# Shaping a nanobody against a bacterial YdeI protein

A methionine on a loop of the target lies amid aromatic and aliphatic side chains from the starting nanobody. The target is a bacterial protein of the Bacteriocin-protection, YdeI or OmpD-Associated family, possibly a single domain of it. All structures and binding effects here are predictions and may be mistaken.

Target: MSKKVTFDAVIIQHGNMNAGYVKFPYDVQELYGVKGQVKVKALIDGKVTYRGSLAKMATPFHVLGITQAIRKELGKELGDTIHIVLEQDKEPREVILPQEVIALFSKHPKAKAFFDKLSYTDRKEYIVWITSAKREETKQNRLNLLIEKLENGRKLNDK

Starting nanobody: EVQLVESGGGLVQAGGSLRLSCAASGSISGLFAMGWYRQAPGKQRVVVASILGGGTTKYSNSVKGRFTISRDNAKNTVYLQMNSLKPEDTAVYYCWLLDLEFEDYWGQGTQVTVSS

Computed backbone of the complex, before any changes:
Amino acid sequence: MSKKVTFDAVIIQHGNMNAGYVKFPYDVQELYGVKGQVKVKALIDGKVTYRGSLAKMATPFHVLGITQAIRKELGKELGDTIHIVLEQDKEPREVILPQEVIALFSKHPKAKAFFDKLSYTDRKEYIVWITSAKREETKQNRLNLLIEKLENGRKLNDK
Amino acid sequence: EVQLVESGGGLVQAGGSLRLSCAASGSISGLFAMGWYRQAPGKQRVVVASILGGGTTKYSNSVKGRFTISRDNAKNTVYLQMNSLKPEDTAVYYCWLLDLEFEDYWGQGTQVTVSS
């Protein structure tokens, strides 16, 4: 059962870096049944939506990263207090597909079906692999391999 | 994209030692933390040890005093020295990296089996 929690927290500086996080004040295992990392969505200060993870770094508490981009959007700094409404994120994250991948999937429904069953990370790895090609010939080869791998039930890095 | 490659797993008798390594490759926007999780059969994946971007190390209570995490900053490689191994340490060990954008990356896992 996904439980929504609300809390205020101070944005803590991570070491001397321009990186911030907040301590999560609840027991994640009790709340969500998960001992490790858990995906969450949060609304911060009633206006900024954040989808990320509660991470545990061998400490008694989980942390939520309040990145520089989030701080800029909030108009907040390291050391400031923010108001967080947070719940476990059970929705699949979406990967934005290039048009040529969309077109290719329309012609290969078996490949699309397997792709849609992959995790967000596995889907993103494929798409980044396609979009990172600097030469059009390489991109076309990767598009062909994409279909072949997916139709054989394989992740990008499977052997 | 960041790729993590683990090595060093295997079968060992109780009381023995293993050293795991994990090499990170690719473009990293900066390091928030790097470390190891493990997943025992039928259990959830849990944190074992981490090393923060500033060098501070953290350990779960179950491994304190027996495991040591270290990092070769020049190679973006993290190591886990596992001493005094117990059968309850049997698990798949996953390398984990959290960058400054709070994006997490995982290795494929390496099996550690500790026989009694």

Numbering runs sequentially along each chain, without an antibody scheme, making that methionine M57. Each variant is built on and compared with the parent, the best design so far.

## L52V and L100F

Together, L52V and L100F are predicted to diminish binding. In the parent, CDR2's L52 rests against target H14 and M57, and CDR3's L100 against target M17. Valine shortens the reach and phenylalanine adds bulk, but the variant cannot be placed reliably, so its contacts are unknown.

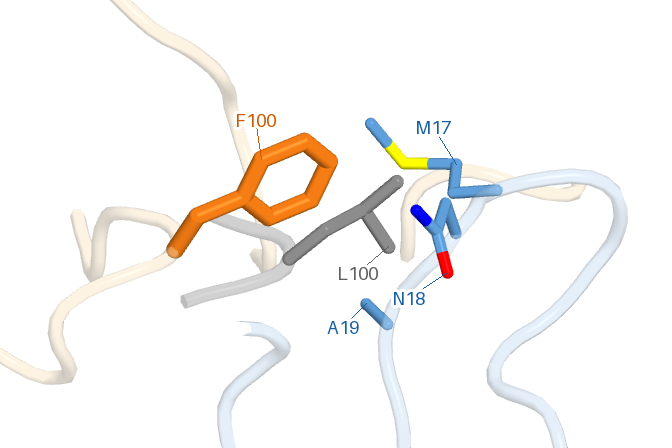
L100F beside target M17, N18 and A19, with the old side chain gray, the new one orange and target residues blue. Each close-up shows one of several predicted models, with close polar atoms joined by dashes; the text goes by what most predictions agree on, which may be fewer bonds.

## L31V, S50Q and F102L

Predicted affinity falls with L31V, S50Q and F102L, and the binding geometry becomes uncertain. CDR1's L31 only grazes target M17. CDR2's S50, however, hydrogen-bonds to the backbone of target M57, where glutamine may be too long. CDR3's F102 covers target V63, L64 and G65.

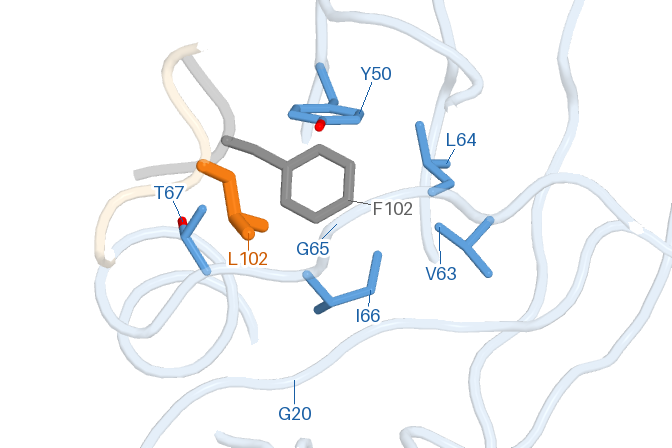
F102L, overlaid on the parent's pose, near target V63, L64 and G65.

## L31Y, E101D and F102L

The variant with L31Y, E101D and F102L ranks lower and has no dependable model. The parent's L31 and E101 merely brush target M17 and T67, respectively. Losing the well-packed F102 ring is therefore a plausible cause, though unproven.

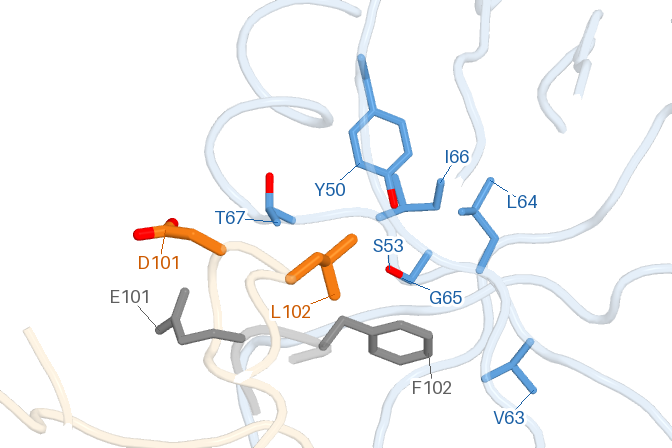
F102L and E101D near target V63, G65 and T67.

## S50T and F102L

Combining S50T with F102L gives a poorer predicted binder, whose placement is unresolved. Threonine keeps the hydroxyl but adds a methyl that could crowd target M57. Leucine stays hydrophobic but lacks the flat face that may suit target G65.

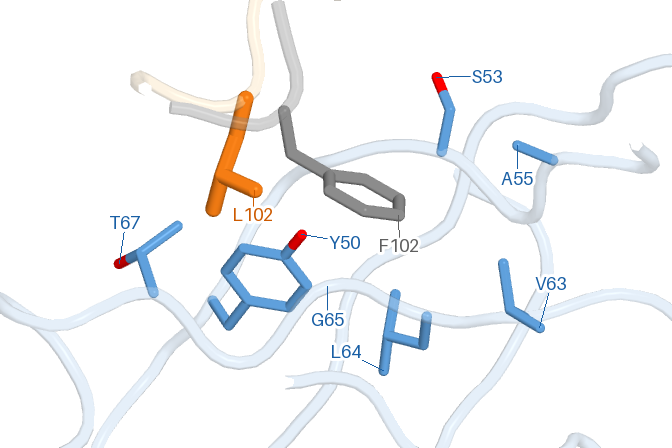
F102L, superimposed on the parent's pose, beside target V63, L64 and G65.

## F32M, S50K and Y59V

With F32M, S50K and Y59V, predicted affinity is lower and no clear arrangement emerges. CDR1's F32 normally contacts target H14, Y21 and M57, while CDR2's Y59 just reaches target A58. Flexible methionine may fill the ring's space poorly, and lysine brings a long, charged chain beside target M57.

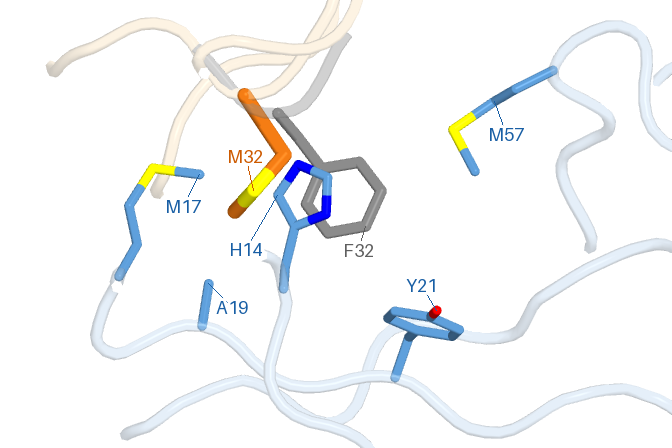
F32M, laid over the parent's pose, among target H14, Y21 and M57.

## F32I and S50R

The pair F32I and S50R ranks lower. Both positions touch target M57 in the parent. The variant's contacts cannot be trusted, but branched isoleucine may fit worse than a flat ring, and arginine may overfill the serine's space.

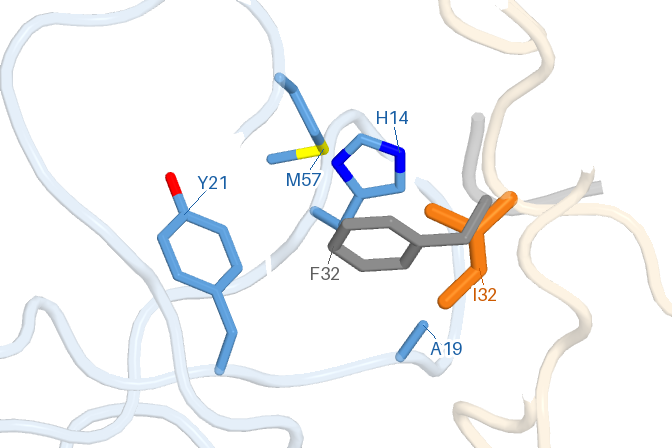
F32I, overlaid on the parent's pose, near target H14, Y21 and M57.

## F32M, L100T and F102V

Introducing F32M, L100T and F102V is predicted to diminish binding, leaving the orientation in doubt. The nanobody gives up aromatic cover over target Y21 and G65, and gains a polar group where leucine met target M17. Reduced hydrophobic burial is a reasonable guess at the cause.

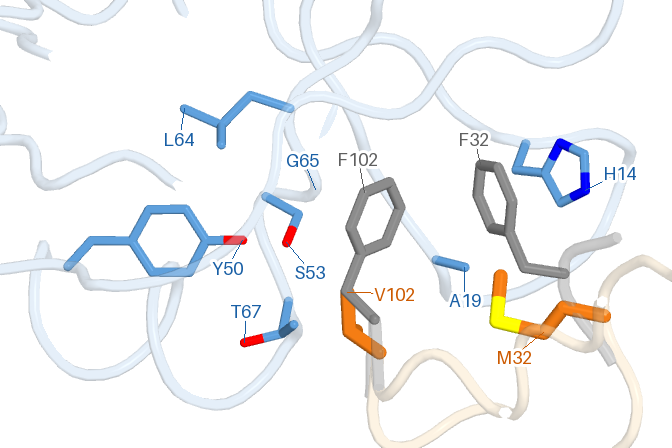
F102V and F32M, superimposed on the parent's pose, with target H14, A19, L64 and G65.

## F32Y and Y59L

F32Y with Y59L makes a poorer predicted binder, without a reliable complex. Position 59 has little contact with target A58 to lose. Tyrosine at 32 keeps the ring, but its hydroxyl may lack room or a partner near target Y21 and M57.

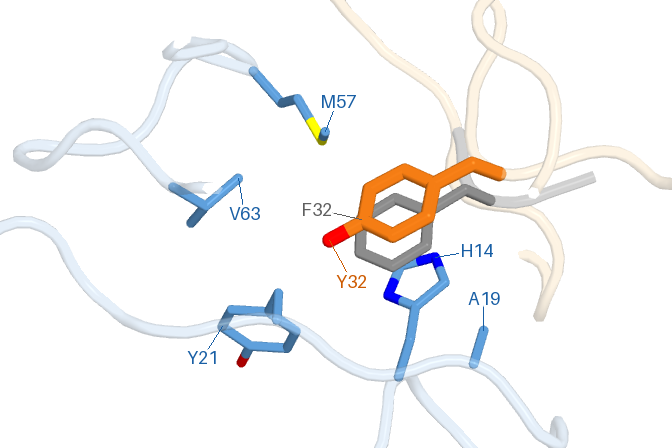
F32Y among target H14, A19, Y21 and M57.

## G54T and K58S

Predicted affinity rises sharply with the CDR2 mutations G54T and K58S. Where glycine made no lasting contact, threonine lightly touches target H14 and G15. Lysine lay against target A58 and T59, whereas serine meets only A58.

The nanobody's S50 shifts its hydrogen bond from the backbone of target M57 to that of A58. Its L100 gains contact with target A19, and its F102 with target Y21. Trimming the lysine may let the nanobody settle more snugly, though the mutations' effects cannot be separated. This variant becomes the parent.

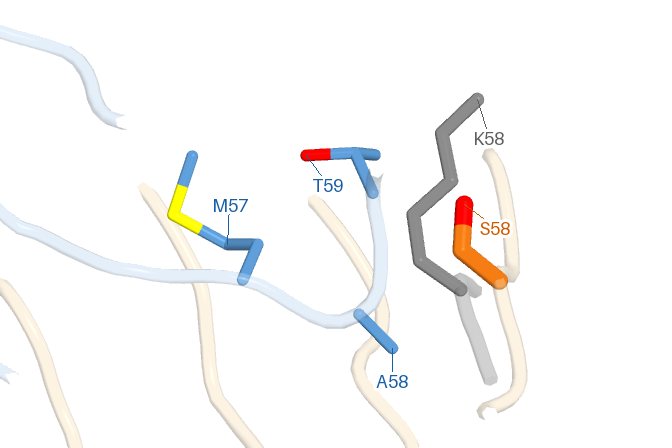
K58S beside target M57, A58 and T59.

## G53L and Y105D

The variant carrying G53L and Y105D ranks far lower, with no credible placement. CDR2's G53 skims target H14 and M17, so leucine could clash there or strain the loop. CDR3's Y105 has no persistent target contact, and the interface does not explain any effect of replacing it.

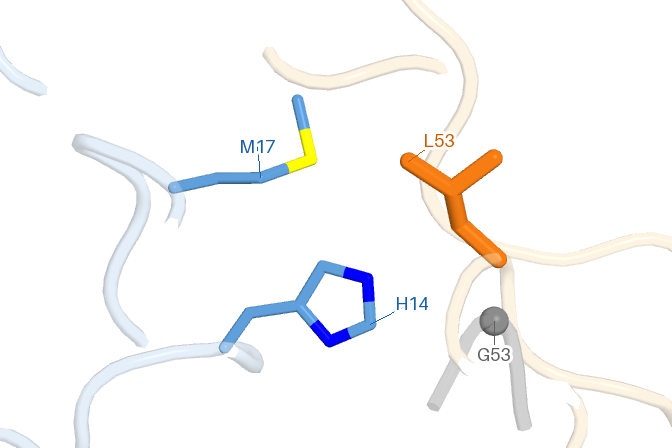
G53L near target H14 and M17.

## T54D, L98V and D104Q

The trio T54D, L98V and D104Q is predicted to boost binding. Aspartate at 54 turns a glancing contact into a hydrogen bond with target H14, whose imidazole suits a carboxylate partner. In CDR3, valine at 98 gives up leucine's faint touch on target A55. At 104, aspartate's hydrogen bond to target Q37 gives way to a longer glutamine that lies against target Q37 and A55 and bonds to the backbone of target L54.

The nanobody's F32 also loses its packing and backbone bond with target H14, picking up target M17 and A19. Its W96 gains target K56, and its L52 leaves target M57. The new polar pairings plausibly help, although none is tested alone. All three mutations pass into the new parent.

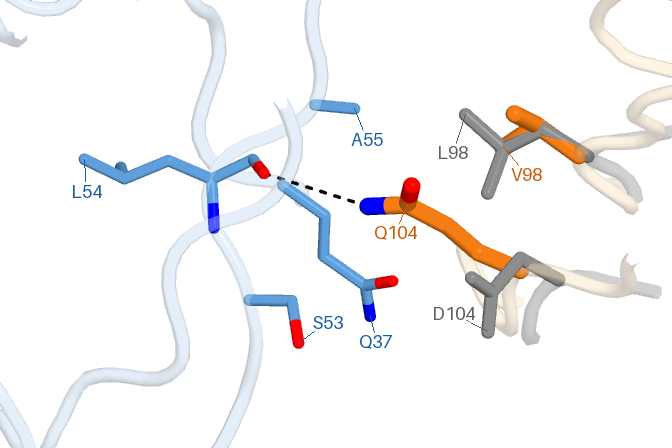
D104Q and L98V near target Q37, L54 and A55.

## F32Y and F102H

Predicted affinity is much lower with F32Y and F102H, and the complex is poorly defined. The parent's F32 now contacts target M17, A19, Y21 and M57, while its F102 covers target A19, G20, Y21 and G65. Both replacements add polarity to this largely nonpolar patch, which may make burial costly.

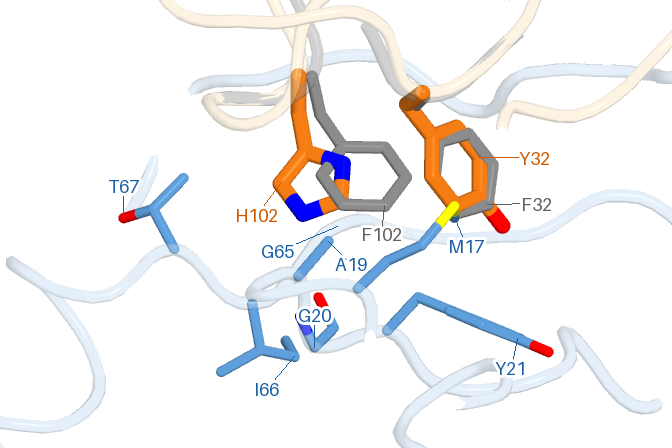
F102H and F32Y, laid over the parent's pose, around target M17, A19, Y21 and G65.

## L31I, S58Y and V98L

Together, L31I, S58Y and V98L yield a much poorer predicted binder. Isoleucine grazes target M17 as leucine did, and L98 regains a light touch on target A55. Tyrosine at 58 spreads across target M57, A58 and T59, where serine met only A58.

The nanobody's F32 regains target H14, and its Q104 bonds to target Q37. However, its A33 loses target M57, its W96 loses target K56, and its S50 bond returns to the backbone of target M57. The bulky tyrosine may enlarge its own footprint while unseating its neighbours.

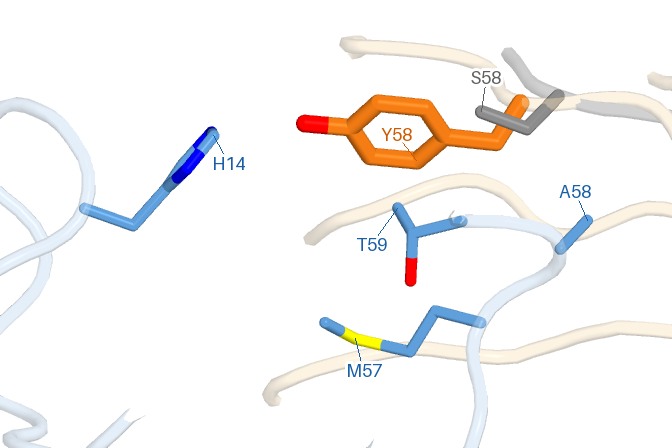
S58Y against target M57, A58 and T59.

## Y59W and F102L

Predicted affinity falls steeply with Y59W and F102L, and the model no longer fixes the nanobody's position. Tryptophan enlarges a residue that hardly meets target A58. Leucine removes the ring spanning target A19, G20, Y21 and G65, probably covering them less well.

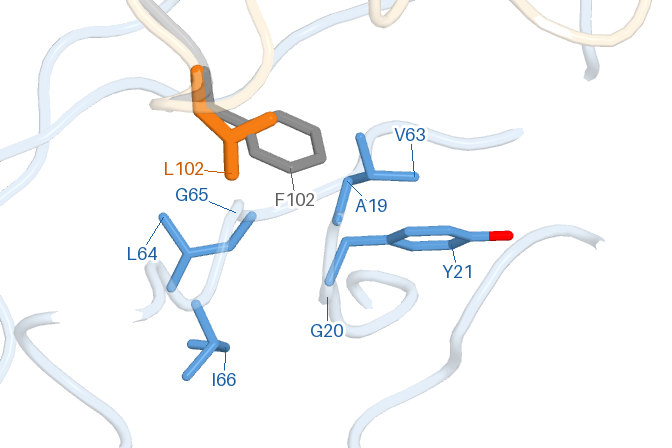
F102L, overlaid on the parent's pose, beside target A19, G20, Y21 and G65.

## L52T, E101Q and Q104L

The combination of L52T, E101Q and Q104L ranks far lower, and its contacts are uncertain. Threonine offers less nonpolar surface to target H14, while position 101 is marginal to target T67. Leucine at 104 cannot make glutamine's side-chain hydrogen bonds, so the link to the backbone of target L54 is probably lost.

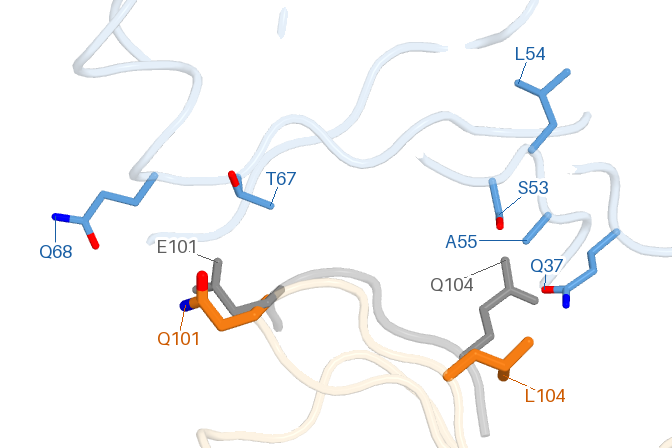
Q104L and E101Q near target Q37, L54, A55 and T67.

## L31I and S58Y

L31I and S58Y are predicted to diminish binding greatly, with no trustworthy geometry. The earlier loss with these mutations thus does not require V98L. Since position 31 scarcely meets target M17, tyrosine crowding target A58 is the likelier cause.

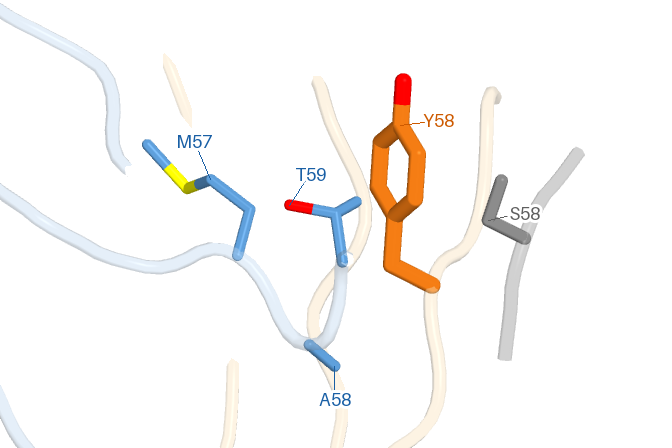
S58Y near target M57, A58 and T59.

## What this target wants from a binder

The best design carries G54D, K58S, L98V and D104Q relative to the start. Its predicted affinity is far higher, and its interface is modelled with confidence.

Final nanobody: EVQLVESGGGLVQAGGSLRLSCAASGSISGLFAMGWYRQAPGKQRVVVASILGDGTTSYSNSVKGRFTISRDNAKNTVYLQMNSLKPEDTAVYYCWLVDLEFEQYWGQGTQVTVSS

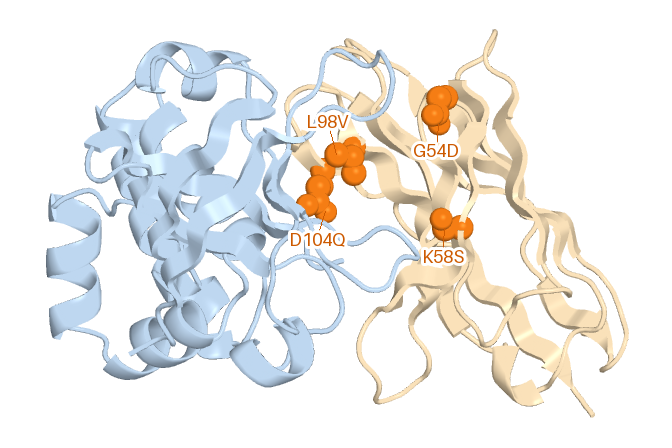
The final complex, with the target pale blue, the nanobody pale orange and side chains that differ from the start as orange spheres.

The predictions favor enclosing target M57 with the nanobody's F32, A33, V47, S50 and W96. They favor phenylalanine at binder positions 32 and 102, over the patch around target A19 and Y21, and small serines at 50 and 58, beside target A58.

Polar partners surround this core in the model. The nanobody's D54 bonds to target H14, with its L52 packed alongside, and its Q104 bonds to the backbone of target L54. The framework contributes too: Y37 bonds to the backbone of target K56, Q44 to that of target G33 and K35, and W106 to target Q37.

The predictions argue against bulk at binder positions 50, 53 and 58, smaller or more polar replacements for either phenylalanine, and losing the amide at 104. Because every variant combines mutations, these preferences remain inferences about individual positions.